A lone tyrosine stood out among the strand residues of the binding site on HypA, a hydrogenase maturation factor from Bacillota. The site combined β-strands and a short loop with a helical surface bearing both isoleucines and charged side chains. The binder was a 123-residue nanobody.

Target sequence: MHEYPITKRIIEISQEHANKHNAKEVKQINLVVGDYSGYVASSIELYFGIIAEGTVCENAKLNIKRVKPMLKCNECESLFVRKPFSFECPYCGGQGSPTEIGHEFYIESIEI

Starting nanobody: QVQLVESGGGLVQAGGSLRLSCAASGSISSLYTMGWYRQAPGKERELVAAISSLDSTEYADSVKGRFTISRDNAKNTVYLQMNSLKPEDTAVYYCNFRDGIGLGPGGRTDEYWGKGTPVTVSS

Predicted complex (target, then binder):
């Protein structure tokens, strides 16, 4: 449900970009969605197919890159994806701390 | 990689004006957001104003009506016109560049910061 308004906004932004460049259609939208963003990529895809009909985005490919959350080791500074029930760094055994990796939600590019 | 070069800071009397500039260079995508944050001693960094490559703007409530952000598309440069300056505007002002167009509250993008330019407003 809450992915419907944001999908509509993605289409609106893409139309504005196409209009600014005098393009009659949008060919591809490249979106980055982190697993901890609070939005579900498959829901965005579903709503995009419905809402884009009759717009300049009607035939656009929606490409979604998903990003897994990562920790940063406090000792060796390596980035890693945690194992269940553990913050342990797989490279040095040190404790990992959360990062902002995995919280992404943005339009990376629009192809016209 | 994006590099940011800030200019325009300095000392000014209350009621005066300054114009900050920030030029972005390097790998600049067609979609981005640039803006200004400020940090006074002992305080957290706060958003002042932001503008996207599609010219959508955002302002902190404390500066609405006094500050204007604008963009020169050809130069990948943003400007902050600061009018009616008050002593509480005293801070280091940092240019910020984010790849892409953010879509939600707290949405993270890859982000770059300038070194900061000090602004001092005397009474």
């Amino acid at each position: 449900m809450h992915e419907y308004p944001i999908t509509k906004r993605i289409i609106e932004i893409s139309q504005e970009h196409a209009n600014k460049h005098n393009a009659k259609e949008v060919k591809q939208i490249n979106l980055v969605v982190g697993d901890y963003s609070g939005y579900v990529a498959s829901s965005i895809e579903l709503y995009f197919g419905i809402i884009a009909e009759g717009t300049v985005c009607e035939n656009a490919k929606l490409n979604i890159k998903r990003v897994k959350p990562m920790l940063k080791c406090n000792e060796c500074e390596s980035l890693f994806v945690r194992k269940p029930f553990s913050f342990e760094c797989p490279y040095c055994g040190g404790q990992g701390s959360p990062t902002e990796i995995g919280h992404e939600f943005y339009i990376e590019s629009i192809e016209i | 990689q994006v590099q940011l070069v800030e200019s325009g800071g300095g000392l000014v009397q209350a009621g005066g004006s300054l114009r900050l500039s920030c030029a972005a260079s390097g790998s600049i995508s067609s979609l981005y957001t640039m803006g200004w944050y400020r940090q006074a001693p002992g305080k957290e960094r706060e958003l002042v104003a932001a503008i996207s490559s599609l010219d959508s703007t955002e302002y902190a409530d404390s500066v609405k009506g006094r500050f204007t952000i604008s963009r020169d598309n050809a130069k990948n440069t943003v400007y902050l016109q600061m009018n009616s300056l008050k002593p509480e505007d005293t801070a280091v002002y940092y240019c910020n560049f984010r790849d892409g167009i953010g879509l939600g509250p707290g949405g993270r993008t890859d982000e770059y910061w300038g070194k900061g330019t000090p602004v001092t407003v005397s009474s």

All structures and outcomes were computed by a structure prediction model, and none was measured at the bench. Numbering ran sequentially along each chain rather than by an antibody scheme. Each round swapped nanobody residues in the baseline, the best design up to that point, and swaps were kept only if the prediction improved.

## Round 1: position 53

The mutant with tyrosine in place of Ser53 was expected to bind less avidly than the baseline. This CDR2 serine had made a backbone hydrogen bond to target Lys20. The variant could not be placed reliably, perhaps because the ring crowded the helix.

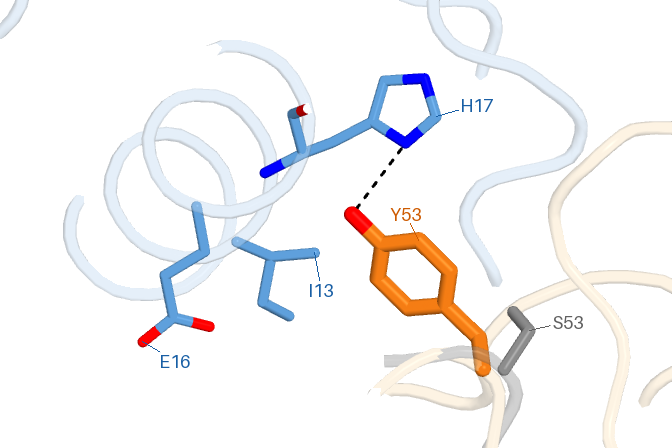
Tyrosine in place of Ser53 near target Ile13, Glu16 and His17, with old side chains gray, new ones orange and target residues blue throughout the close-ups. These views use one predicted model apiece and draw its polar contacts as dashes; the text counts only contacts that most of the models share.

## Round 2: position 103

Glutamine in place of Leu103 was predicted to leave the binder far less able to bind. This CDR3 leucine had nestled among target Ile6, Ile10, Phe105, Tyr106 and Ile107, pairing its backbone with Phe105. No dependable pose remained, probably because a polar amide was costly to bury in such greasy surroundings.

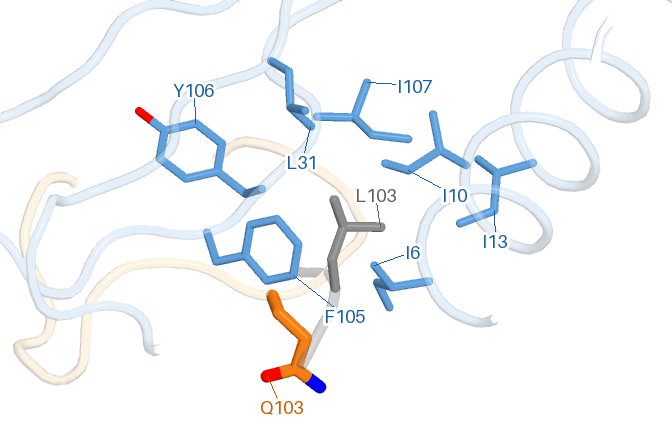
Glutamine in place of Leu103, with target Ile6, Ile10, Phe105 and Ile107.

## Round 3: positions 54, 100 and 104

Bearing isoleucine in place of Leu54, tyrosine in place of Gly100 and serine in place of Gly104, the binder was modelled to bind much less strongly. Leu54 had rested against target Glu16 and His17, while the CDR3 glycines had grazed the target's Phe105–Glu108 strand. The binding mode became uncertain, and no single swap could be blamed.

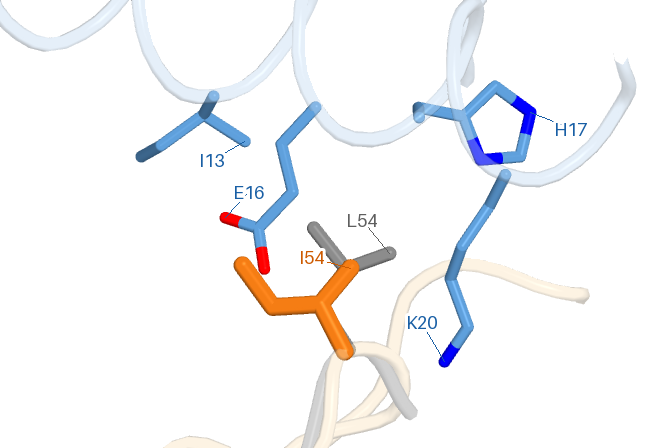
Isoleucine in place of Leu54, with target Glu16, His17 and Lys20.

## Round 4: positions 101 and 107

Threonine in place of Ile101, with leucine in place of Gly107, was a large predicted downgrade to binding. Ile101 had formed a backbone hydrogen bond with target Ile107, and Gly107 had brushed target His103 and Phe105. The complex was no longer well defined, possibly reflecting an altered CDR3 shape.

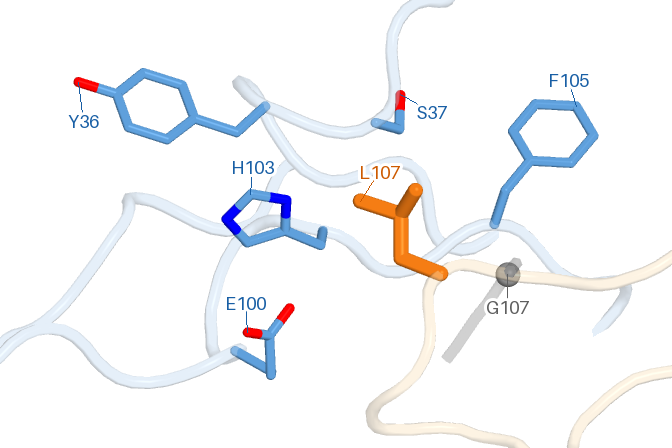
Leucine in place of Gly107, with target Glu100, His103 and Phe105.

## Round 5: positions 31, 54 and 101

With threonine in place of Leu31, glutamate in place of Leu54 and lysine in place of Ile101, computed affinity fell sharply. Leu31, in CDR1, had spanned target His17, Ile107, Ser109 and Ile110. Three hydrophobic interface residues turned polar at once, plausibly explaining why no credible pose emerged.

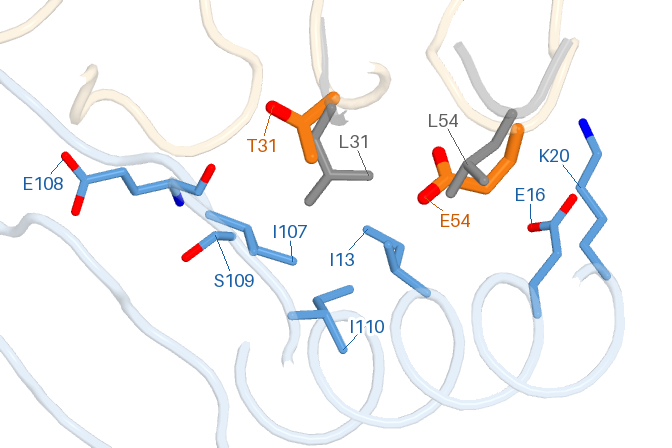
Threonine in place of Leu31 and glutamate in place of Leu54, with target Glu16, Ile107 and Ile110.

## Round 6: position 108

The mutant with phenylalanine in place of Arg108 was expected to bind far more avidly than the baseline. This CDR3 arginine had lain against target Glu100 and formed a salt bridge with target Glu104. Phenylalanine packed against target Tyr106 instead, and the binder's Thr109 exchanged its packing on that tyrosine for hydrogen bonds, one through the backbone. Contact between rings apparently outweighed the salt bridge, which competing water may have weakened. This variant became the baseline.

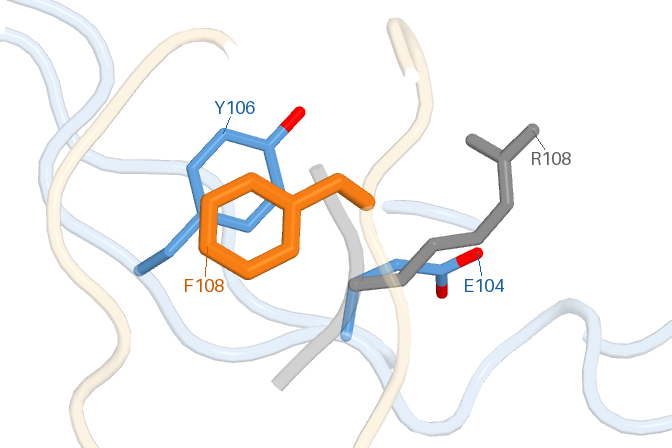
Phenylalanine in place of Arg108, with target Glu104 and Tyr106.

## Round 7: positions 55 and 101

Tyrosine in place of both Asp55 and Ile101 was predicted to leave the binder much less able to bind. Asp55, in CDR2, had formed a salt bridge with target Lys20, and Ile101 had by now also settled against target Ile13. Lost charge pairing or added bulk could each have accounted for the unresolved pose.

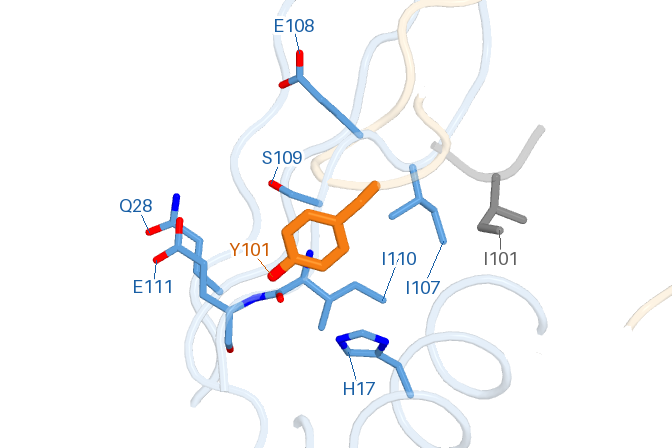
Tyrosine in place of Ile101, with target His17, Ile107 and Ser109.

## Round 8: positions 31, 101 and 108

Bearing phenylalanine in place of Leu31, leucine in place of Ile101 and aspartate in place of Phe108, the binder was modelled to bind far less strongly, without a reliable orientation. The first two swaps reshaped hydrophobic residues beside target Ile107. The third removed the ring that had met target Tyr106 and introduced a negative charge near target Glu104, although its share of the loss was unknown.

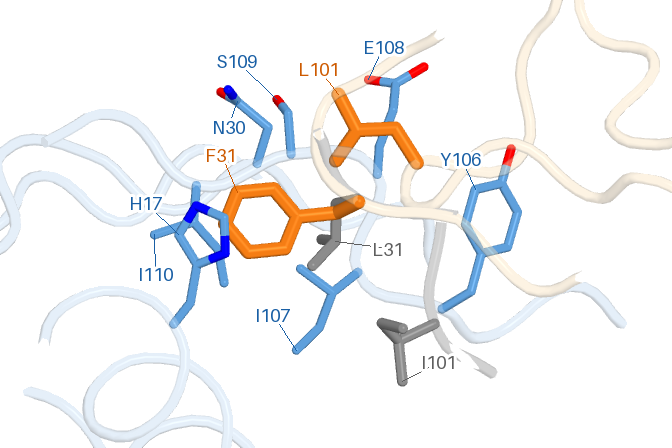
Leucine in place of Ile101 and phenylalanine in place of Leu31, with target His17, Ile107 and Ile110.

## Round 9: positions 100 and 104

Glutamate in place of Gly100, with serine in place of Gly104, was a major predicted downgrade. Gly100 had skimmed target Tyr106, Ile107 and Glu108, and Gly104 had lain beside target Phe105. The pose became indeterminate, suggesting that at least one position needed glycine's small size or backbone freedom.

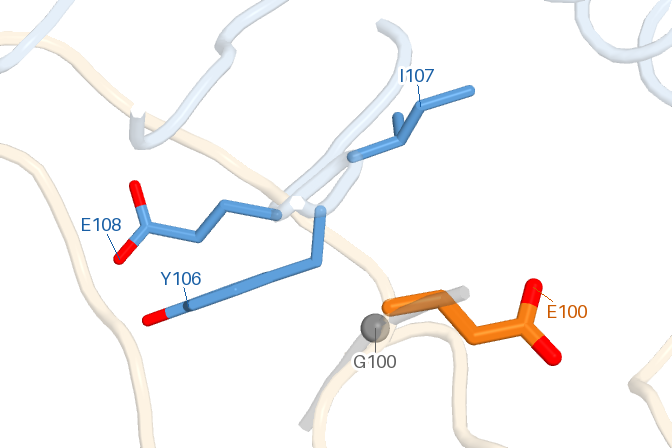
Glutamate in place of Gly100, with target Tyr106, Ile107 and Glu108.

## Round 10: positions 99 and 108

With proline in place of Asp99 and tryptophan in place of Phe108, computed affinity increased. Like the aspartate, proline made only glancing contact with target residues 106–108. Tryptophan kept the packing against target Tyr106, and the binder's Thr109 gained contact with target Glu104. A stiffer CDR3, a lost negative charge or a broader ring might have helped. Both swaps entered the baseline.

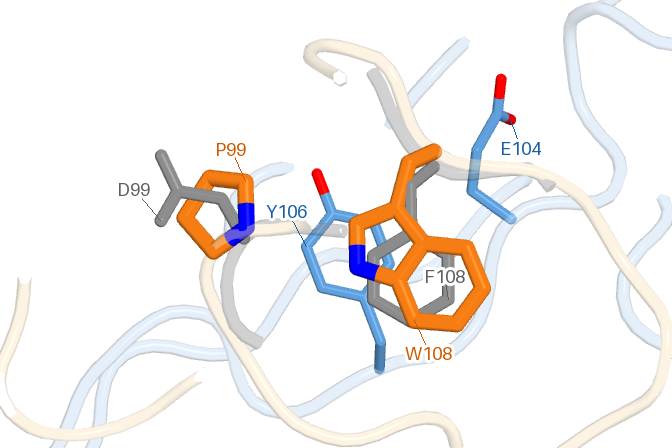
Proline in place of Asp99 and tryptophan in place of Phe108, with target Glu104 and Tyr106.

## Round 11: positions 106, 107 and 108

The mutant with tyrosine in place of both Gly106 and Gly107, and isoleucine in place of Trp108, was expected to bind far less avidly. The glycines had passed lightly over target residues 103–106. Crowding there, or loss of the ring against target Tyr106, may have prevented a convincing fit.

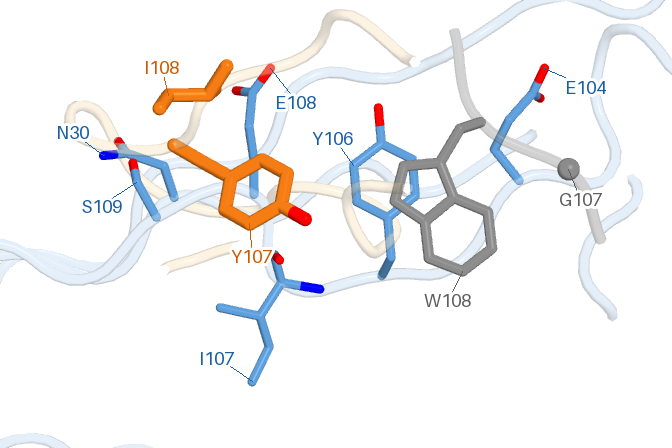
Isoleucine in place of Trp108 and tyrosine in place of Gly107, with target Glu104 and Tyr106.

## Round 12: positions 52, 108 and 109

Threonine in place of Ser52, phenylalanine in place of Trp108 and leucine in place of Thr109 were together predicted to leave the binder better able to bind. Position 52 had no consistent target contact before or after, and phenylalanine still met target Tyr106. Leu109 kept the backbone hydrogen bond to that tyrosine and the contact with target Glu104, while reaching target Val32 and Val67.

This hydrophobic packing may have outweighed two lost hydrogen bonds, one from Thr109 to target Tyr106 and one between the backbones of binder Gly104 and target Phe105. No swap was isolated, and all three entered the baseline.

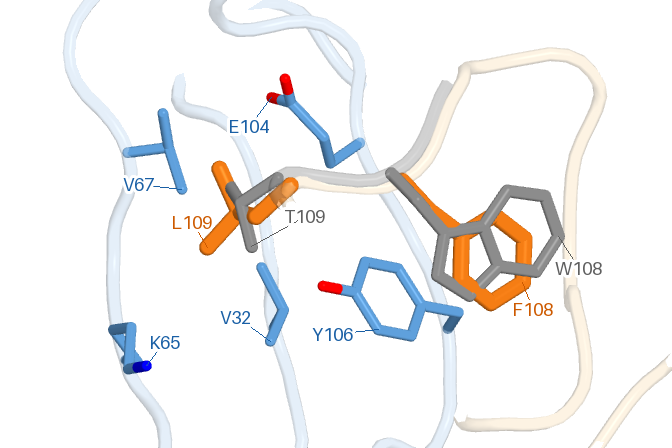
Leucine in place of Thr109 and phenylalanine in place of Trp108, with target Val32, Val67 and Tyr106.

## Round 13: positions 30 and 108

Bearing alanine in place of Ser30 and lysine in place of Phe108, the binder was modelled to bind much less strongly. Position 30 lost its faint contact with target His17, and lysine lay against target Glu100 rather than Tyr106. The binder's Leu31, Leu54 and Leu109 lost contact with target His17, Glu16 and Val32, respectively, suggesting that the whole interface had loosened.

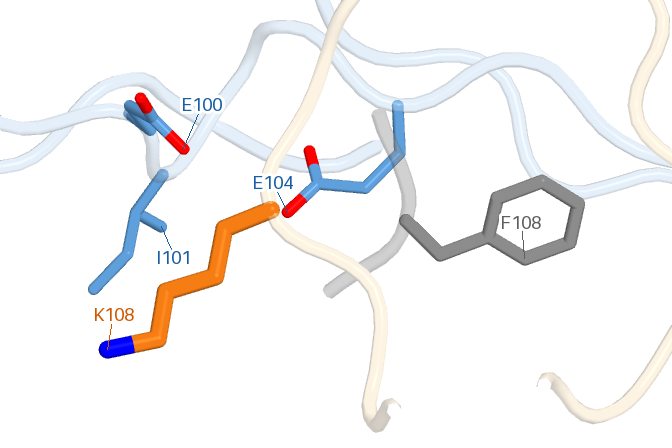
Lysine in place of Phe108, with target Glu100, Ile101 and Glu104.

## Round 14: positions 31 and 100

Aspartate in place of Leu31, with glutamate in place of Gly100, was a steep predicted downgrade that left the pose in doubt. One carboxylate replaced a leucine packed against target Ile107 and Ile110, and the other arrived near target Glu108. Both charge burial and repulsion were plausible costs.

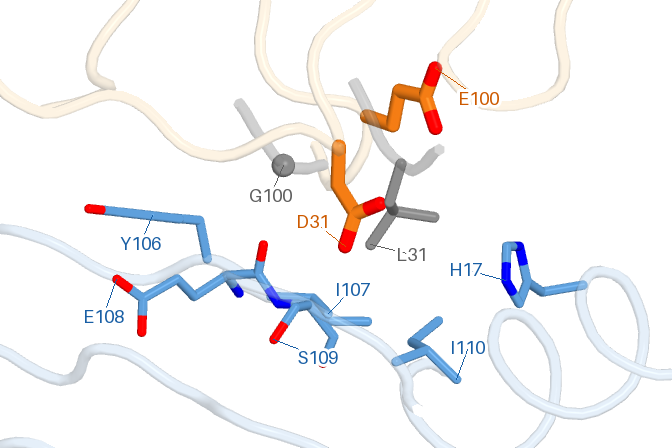
Aspartate in place of Leu31 and glutamate in place of Gly100, with target Ile107, Glu108 and Ile110.

## Round 15: positions 55, 103 and 108

With glutamate in place of Asp55, phenylalanine in place of Leu103 and leucine in place of Phe108, computed affinity dropped greatly. Each swap preserved charge or hydrophobicity, yet no trustworthy pose survived. Shape therefore seemed to matter in at least one of the contacts, at target Lys20, the Ile6–Phe105 pocket or Tyr106.

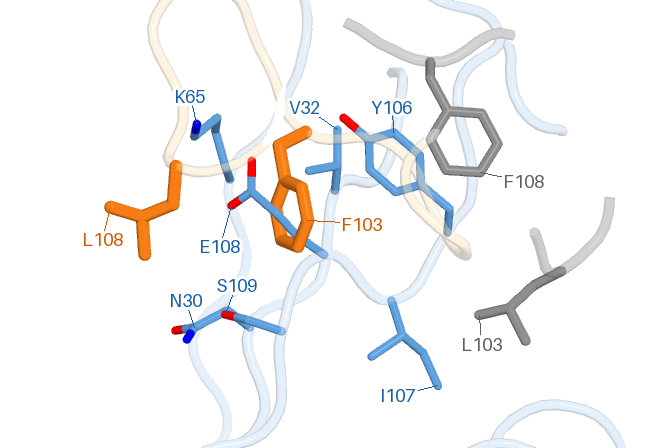
Phenylalanine in place of Leu103 and leucine in place of Phe108, with target Val32, Tyr106 and Ile107.

## Round 16: positions 54, 100 and 108

The mutant with tyrosine in place of Leu54, serine in place of Gly100 and glycine in place of Phe108 was expected to bind far less avidly. The swaps added bulk by target Glu16 and His17, enlarged a residue beside the target strand and removed the ring facing target Tyr106. Any of these could have left the pose unsettled.

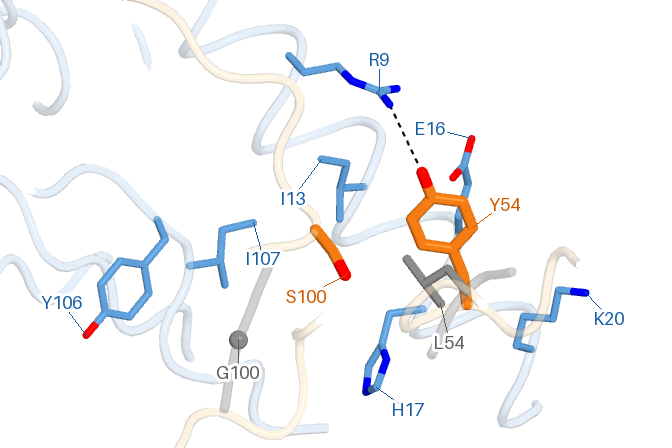
Tyrosine in place of Leu54 and serine in place of Gly100, with target Glu16, His17 and Ile107.

## Round 17: position 100

Arginine in place of Gly100 was predicted to leave the binder far less able to bind. The glycine had only grazed target Ile107 and Glu108. Although arginine might have paired with that glutamate, no reliable complex was found, which pointed to a constraint other than charge.

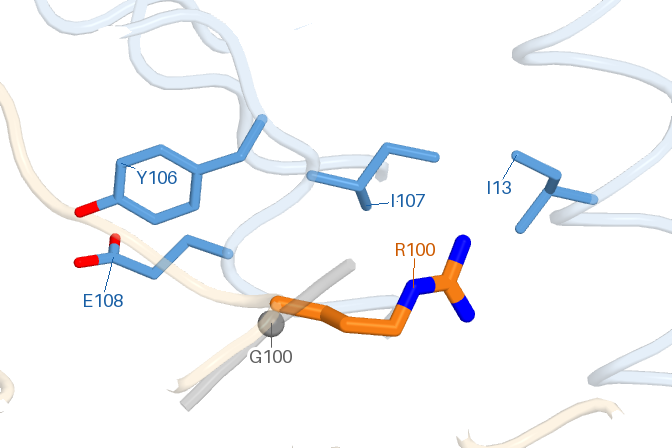
Arginine in place of Gly100, with target Ile13, Ile107 and Glu108.

## Round 18: position 100

Bearing tyrosine in place of Gly100, the binder was modelled to bind much less strongly, again without a defined pose. Every variant with a side chain here had fared poorly. Glycine probably allowed the close approach or backbone shape that its neighbour Ile101 needed to pair with target Ile107.

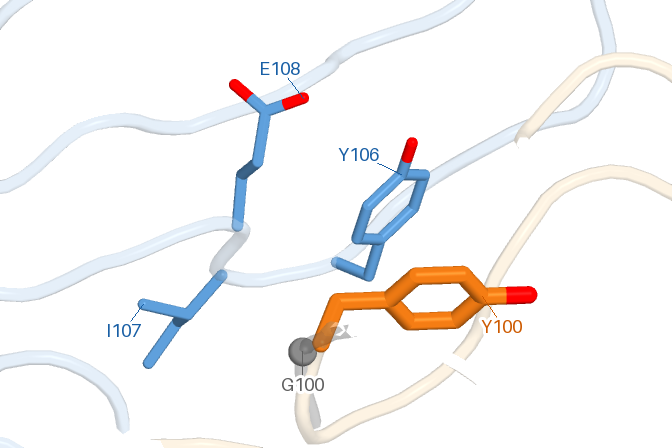
Tyrosine in place of Gly100, with target Tyr106, Ile107 and Glu108.

## The resulting design and the target's preferences

The best design came from round 12 and differed from the start by Thr52, Pro99, Phe108 and Leu109. Its interface was modelled confidently, and its predicted binding was far stronger than the starting nanobody's.

Final nanobody: QVQLVESGGGLVQAGGSLRLSCAASGSISSLYTMGWYRQAPGKERELVAAITSLDSTEYADSVKGRFTISRDNAKNTVYLQMNSLKPEDTAVYYCNFRPGIGLGPGGFLDEYWGKGTPVTVSS

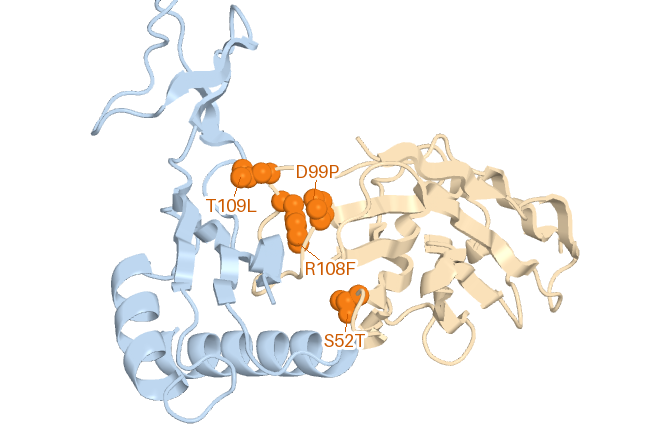
The whole final complex, with the target pale blue, the binder pale orange and side chains that differ from the start as orange spheres.

The predictions favored a CDR3 hydrogen-bonded along the target's Phe105–Ile107 strand and anchored by hydrophobic side chains. These were leucine at binder position 103 in the pocket between helix and strand, an aromatic ring at 108 against target Tyr106, and isoleucine at 101 against target Ile13. Leucine at 109, reaching target Val32 and Val67, was supported only in combination. Binder Leu31 and Leu54 covered the area around target His17, and Asp55 paired with target Lys20, although none was varied alone.

Single swaps argued against a polar amide at binder position 103, bulk at 53 and large side chains at 100, and favored phenylalanine over arginine at 108. Combined swaps also cautioned against non-aromatic residues at 108, polar replacements for the interface leucines and filling in the other CDR3 glycines, whose sparse contacts did not imply spare room.